The target is an HPP family protein from Shewanella.

Target sequence: MPDHTIQIHEIMTPDPICLHKDATVHDAHALMKQVKHLPIIDDDGRLVGVLSHKKIVSTVIHLLNSYGPGVLQRKEKFIHVHEVMESPITRNPYDPASEVIEYFLQNRLSCMPVVDDDMQVKGIVSASDFLTLCHELMLHITPKVDP

Starting nanobody binder, numbered sequentially along its chain: QVQLVESGGGSVQAGGSLRLSCAASGNVSSLNVMGWFRQAPGKEREGVAALNLDTGKTYYADSVKGRFTVSLDNAKNTVYLQMNSLKPEDTALYYCAARPKYIIAPALNPKAYLYWGQGTQVTVSA

Every structure and outcome here is a computed prediction, with nothing measured in a laboratory.

## Step 1: Lys111

Q: The binder's Lys111, in the CDR3 loop, rests against target Gln34. In which direction does leucine in place of Lys111 push predicted binding?

A: Nowhere; it stays about level. Leucine makes a backbone hydrogen bond to Gln34, and binder Ile104 gains contact with target Leu19. Lysine's charge seems dispensable. The starting design remains the template, the best design so far, on which each substitution is made.

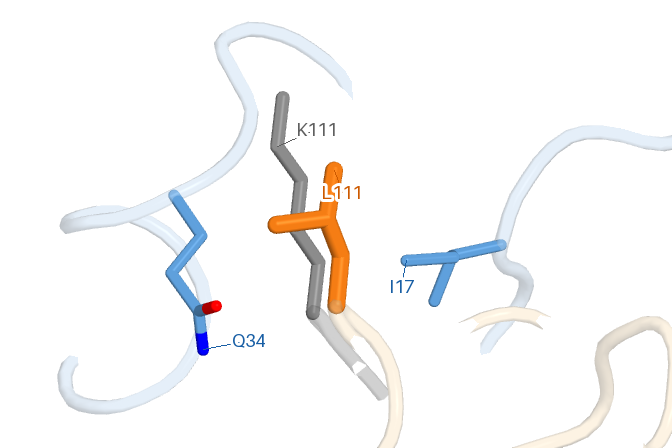
Leucine (orange) in place of binder Lys111 (gray), with target Ile17 and Gln34 in blue. The close-ups each come from a single predicted structure, whose polar contacts are dashed; the text follows the consensus of the predictions, so the two can differ.

## Step 2: Tyr102

Q: Binder Tyr102, in CDR3, lies against target Leu19, Ala23 and Asp27, hydrogen-bonds to Asp27, and pairs its backbone with that of target His20. Could phenylalanine in place of Tyr102 cost the binder some grip?

A: No, the predicted grip stays much as before. Only the hydrogen bond to Asp27 disappears, suggesting that tyrosine's hydroxyl adds little. The template is unchanged.

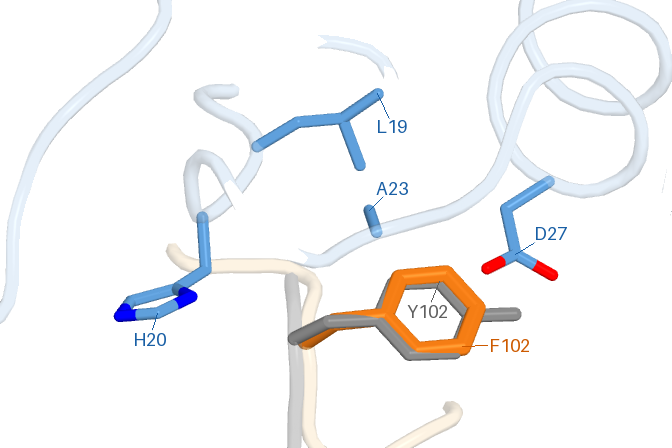
Phenylalanine in place of binder Tyr102, with target Leu19, His20, Ala23 and Asp27.

## Step 3: Tyr102 again

Q: How should we rate glycine in place of binder Tyr102, removing the ring that meets target Leu19, Ala23 and Asp27?

A: Beneficial, the prediction says, and Gly102 enters the template. The backbone hydrogen bond to target His20 survives. Binder Ile103 and Ile104 now reach Leu19, and binder Gln1 hydrogen-bonds to target Lys77. Perhaps a rigid aromatic ring keeps the neighbouring isoleucines from settling against the target.

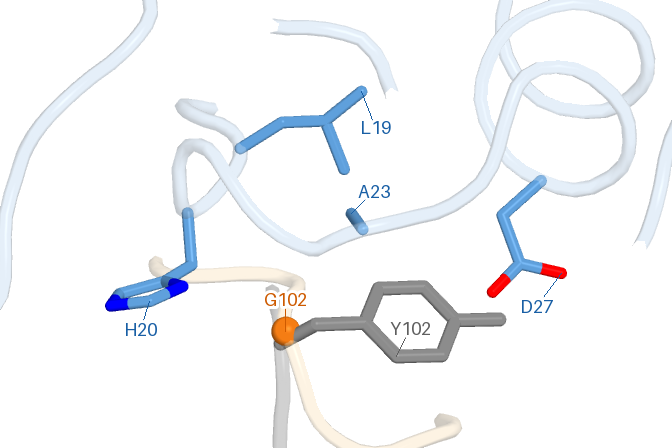
Glycine in place of binder Tyr102, with target Leu19, His20, Ala23 and Asp27.

## Step 4: Lys111 again

Q: Binder Lys111 still touches target Gln34. How would binding shift if this template took on leucine in place of Lys111?

A: It is not predicted to shift appreciably. Leucine also leans on Gln34, so the carbon portion of either side chain may suffice. The template keeps lysine.

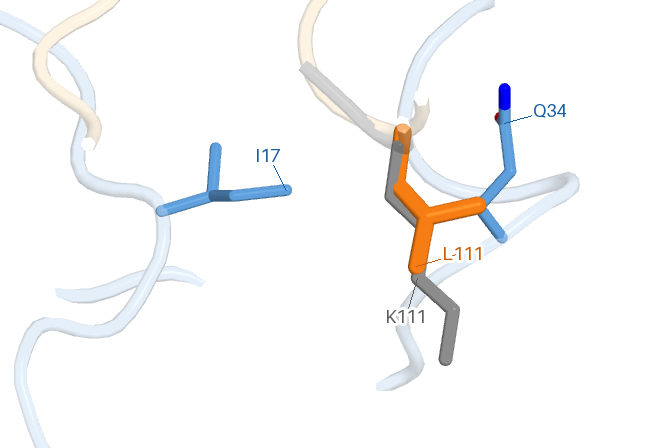
Leucine in place of binder Lys111, with target Ile17 and Gln34.

## Step 5: Lys101

Q: Binder Lys101, in CDR3, only grazes target Asp27. In which direction does tyrosine in place of Lys101 push binding?

A: Downward, as computed, so lysine stays. Tyrosine makes equally faint contact, and binder Gln1 loses its hydrogen bond to target Lys77, though that need not be the cause. Lysine's positive charge may attract the acidic Asp27 even without close contact.

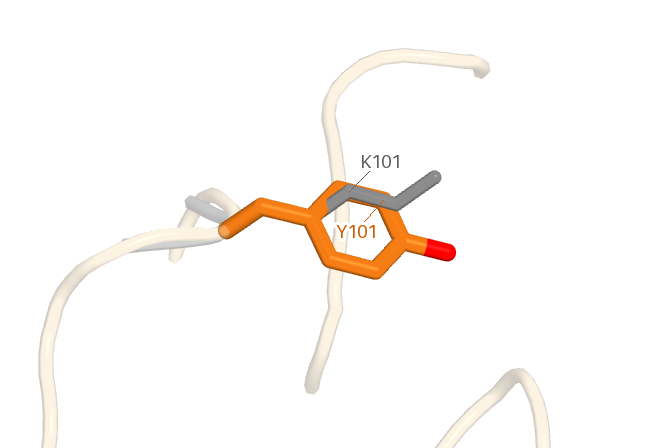
Tyrosine in place of binder Lys101, with no target residue close enough to draw.

## Step 6: Ile103

Q: Binder Ile103, in CDR3, nestles against target Leu19 and Leu31. Could proline in place of Ile103 cost the binder some grip?

A: Yes, the predicted grip loosens greatly, and the binder can no longer be placed reliably on the target. Proline restricts the backbone and may distort the stretch that hydrogen-bonds to target Cys18 and His20. The template retains isoleucine.

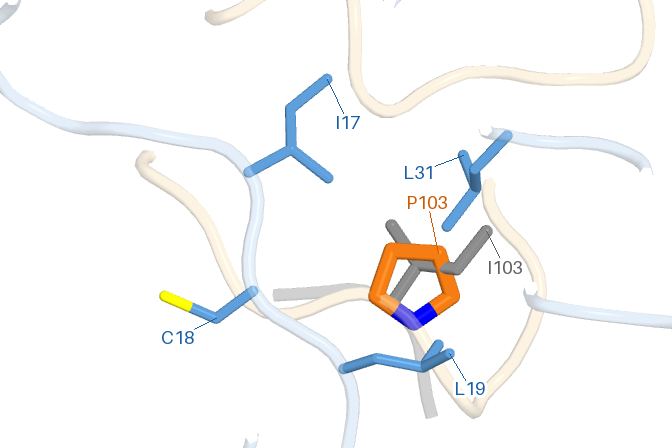
Proline in place of binder Ile103, with target Ile17, Cys18, Leu19 and Leu31.

## Step 7: Ile103 again

Q: How should we rate phenylalanine in place of binder Ile103, facing the same target Leu19 and Leu31?

A: Very harmful, by prediction, so isoleucine stays. The ring touches both leucines and target Asp27. Elsewhere, binder Ile104 loses target Leu19, binder Leu114 loses target Ala30, and binder Gln1 loses its bond to target Lys77. The larger ring probably displaces its neighbours, suggesting that shape matters here as well as hydrophobicity.

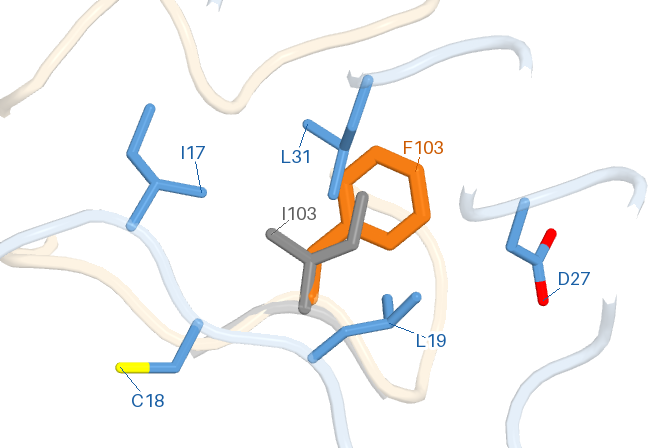
Phenylalanine in place of binder Ile103, with target Leu19, Asp27 and Leu31.

## Step 8: Leu114

Q: Binder Leu114, in CDR3, contacts Asp27, Ala30 and Leu31 on a target helix. How would binding shift with isoleucine in place of Leu114?

A: It is expected to hold about steady, and the template stands. Isoleucine keeps Ala30 and Leu31 but loses Asp27, while binder Gln1 again lets go of target Lys77. The nonpolar contacts appear to matter more than either lost interaction.

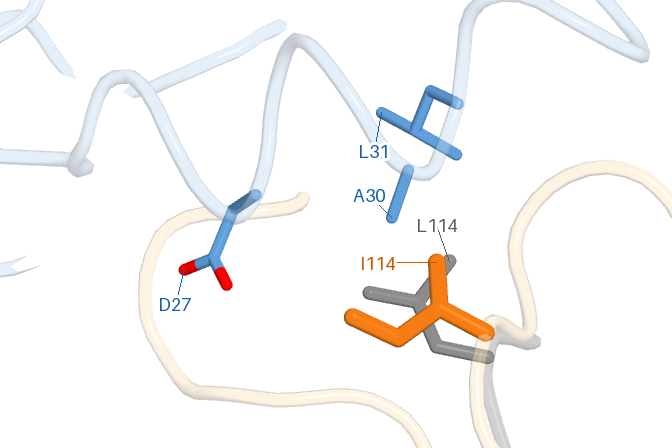
Isoleucine in place of binder Leu114, with target Asp27, Ala30 and Leu31.

## Step 9: Asn109

Q: Binder Asn109, in CDR3, just brushes target Ile17. In which direction does phenylalanine in place of Asn109 push predicted binding?

A: Steeply downward, so asparagine stays. Phenylalanine makes fuller contact with Ile17, which does not explain the drop. One possibility is that the small, polar asparagine supports a loop shape that a bulky ring cannot.

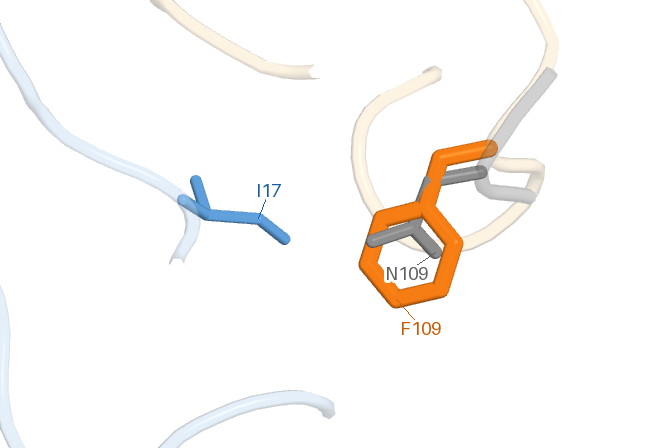
Phenylalanine in place of binder Asn109, with target Ile17.

## Step 10: Ala112

Q: Binder Ala112, in CDR3, sits against target Ile17. Could histidine in place of Ala112 cost the binder some grip?

A: Yes, the modelled grip loosens sharply, and no dependable bound arrangement emerges. Alanine's methyl group probably occupies a space too tight for a polar ring. The template keeps alanine.

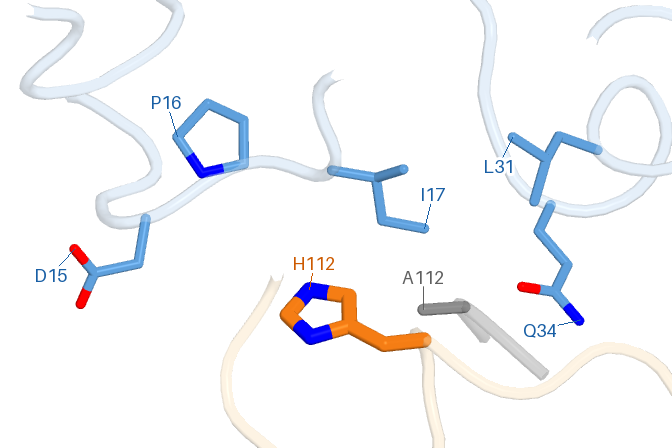
Histidine in place of binder Ala112, with target Asp15, Pro16, Ile17, Leu31 and Gln34.

## Step 11: Pro100

Q: Binder Pro100, in CDR3, has only glancing contact with target Asp27. How should we rate leucine in place of Pro100?

A: Very harmful, according to the prediction, which leaves the binder's placement uncertain. With so little direct contact, proline may serve by stiffening CDR3 in a suitable shape. It stays in the template.

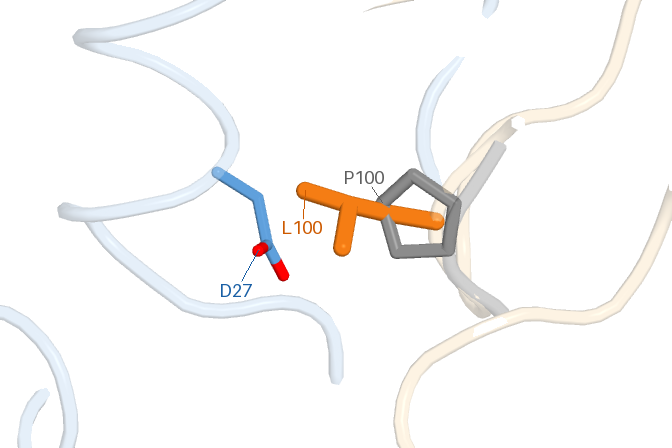
Leucine in place of binder Pro100, with target Asp27.

## Step 12: Pro106

Q: Binder Pro106, in CDR3, rests on target Asp15. How would binding shift with aspartate in place of Pro106?

A: It is predicted to weaken, so proline stays. Aspartate finds no lasting contact with the target. Repulsion from the similarly charged Asp15 is a plausible reason, as is the loss of proline's rigidity.

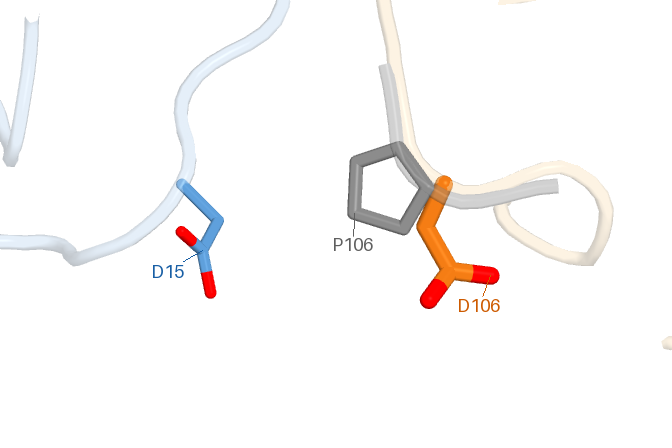
Aspartate in place of binder Pro106, with target Asp15.

## Step 13: Lys57

Q: Binder Lys57, in CDR2, makes no consistent contact with the target. In which direction does threonine in place of Lys57 push predicted binding?

A: Upward, and Thr57 joins the template. Threonine has no regular partner on the target either, so contacts do not explain the gain. An indirect effect on charge or loop shape is possible.

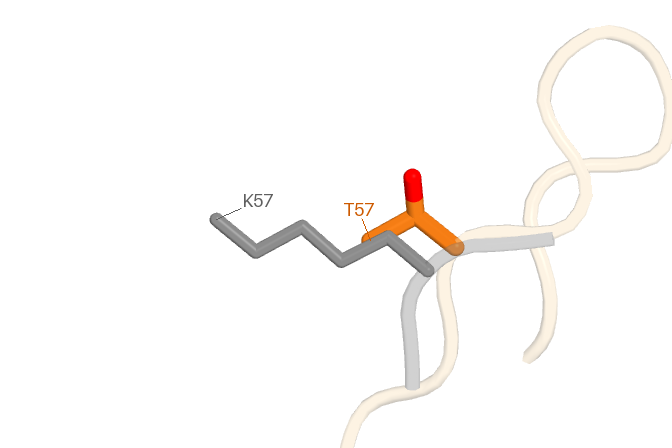
Threonine in place of binder Lys57, with no target residue near enough to show.

## Step 14: Back to Lys111

Q: With Thr57 present, binder Lys111 still meets target Gln34. Could leucine in place of Lys111 now cost some grip?

A: No, the computed grip stays about as before. Leucine preserves the Gln34 contact, again suggesting that it needs no charge. The template is unchanged.

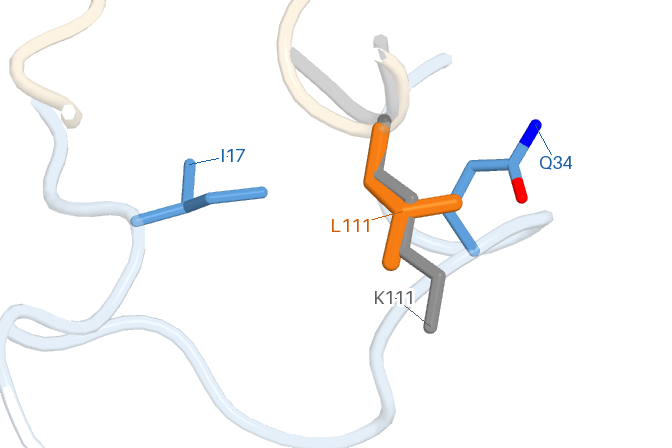
Leucine in place of binder Lys111, with target Ile17 and Gln34.

## Step 15: Ala107

Q: Binder Ala107, in CDR3, has no stable contact with the target. How should we rate proline in place of Ala107?

A: Neutral, as far as the prediction tells. Proline does not engage the target either, and the loop presumably tolerates its restricted backbone here. Alanine remains in the template.

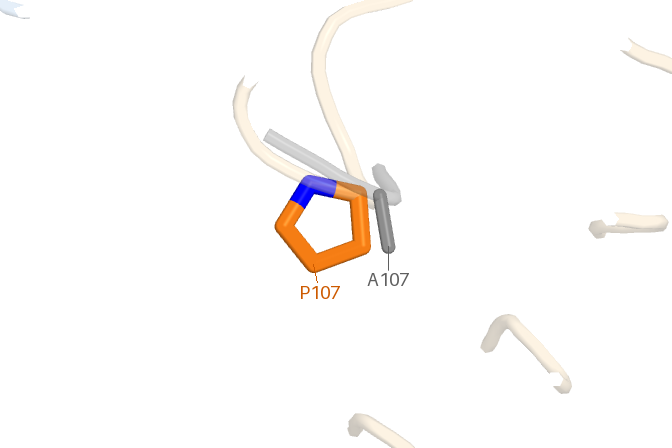
Proline in place of binder Ala107, with no target residue close enough to draw.

## Step 16: Ile104

Q: Binder Ile104, in CDR3, pairs backbones with target Cys18 and touches target Cys18, Leu19, His20 and Ile41. How would binding shift with arginine in place of Ile104?

A: It is expected to weaken, so isoleucine stays. Arginine keeps the backbone bond and the Cys18 and Ile41 contacts, and adds a hydrogen bond to the backbone of target Val121, but loses Leu19 and His20. The added bond apparently cannot repay the loss of a compact, nonpolar fit.

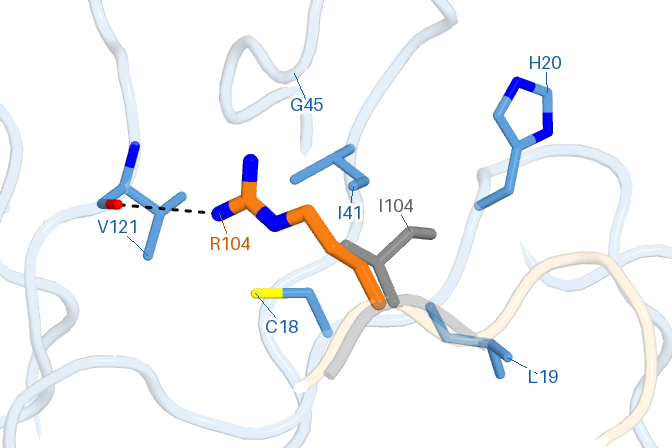
Arginine in place of binder Ile104, with target Cys18, Leu19, His20, Ile41 and Val121.

## Step 17: Asn32

Q: Binder Asn32, in CDR1, lacks any persistent contact with the target. In which direction does aspartate in place of Asn32 push predicted binding?

A: Upward, and Asp32 is carried into the template. It forms no lasting target contact, so the interface offers no direct explanation. Since the side chains are similar in shape, the added negative charge may be responsible.

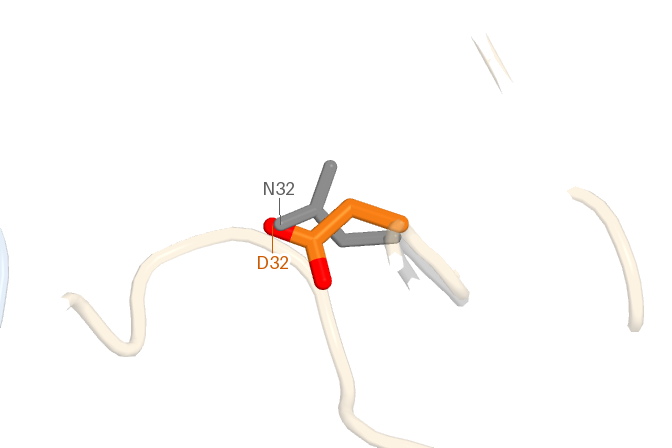
Aspartate in place of binder Asn32, with no target residue near enough to show.

## Step 18: Gly102

Q: Binder Gly102 meets the target only through its backbone hydrogen bond with target His20. Could lysine in place of Gly102 cost some grip?

A: No, the predicted grip is about the same, and glycine stays. Lysine keeps that bond and lies along target His20 and Ala23, while binder Leu114 loses target Asp27. The position seems to accommodate a flexible side chain more readily than an aromatic ring.

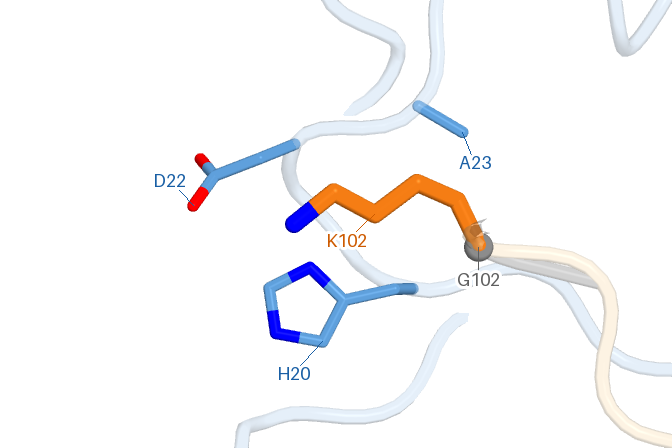
Lysine in place of binder Gly102, with target His20, Asp22 and Ala23.

## What this target wants

The best design carries aspartate in place of Asn32, threonine in place of Lys57 and glycine in place of Tyr102, and its predicted binding is far better than the starting design's.

Its sequence: QVQLVESGGGSVQAGGSLRLSCAASGNVSSLDVMGWFRQAPGKEREGVAALNLDTGTTYYADSVKGRFTVSLDNAKNTVYLQMNSLKPEDTALYYCAARPKGIIAPALNPKAYLYWGQGTQVTVSA

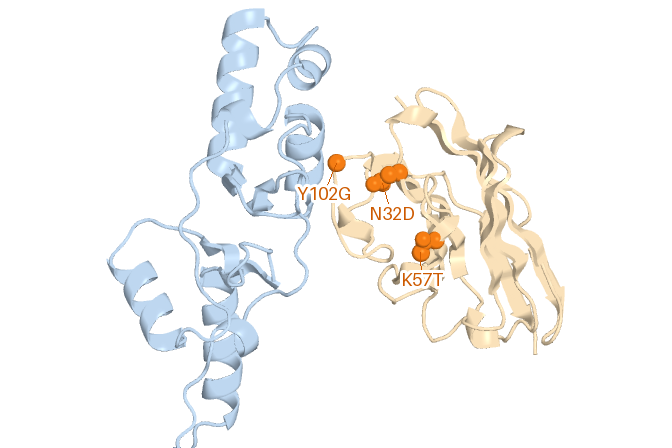
The whole final complex, with the target pale blue, the binder pale orange and the side chains that differ from the start as orange spheres.

The predictions favor an interface carried by CDR3, with the backbones of binder positions 102 and 104 hydrogen-bonded to target His20 and Cys18. They favor branched, nonpolar side chains alongside: binder Ile103 against target Leu19 and Leu31, binder Ile104 against target Leu19 and Ile41, and leucine or isoleucine at binder position 114 against target Ala30 and Leu31. The binder's small Ala105 and Ala112 meet target Ile17, and its Pro106 meets target Asp15.

Within the binder, position 102 does best with glycine or lysine, and position 111 accepts lysine or leucine. The predictions also favor keeping Pro100, Lys101 and Asn109 and adopting Asp32 and Thr57, although these make little or no direct contact.

They disfavor aromatic rings at binder positions 101, 102, 103, 109 and 112, proline at 103, leucine at 100, arginine at 104 and aspartate at 106. In these models, a CDR3 that keeps its shape and fits closely appears to count for more than extra contacts from a larger side chain.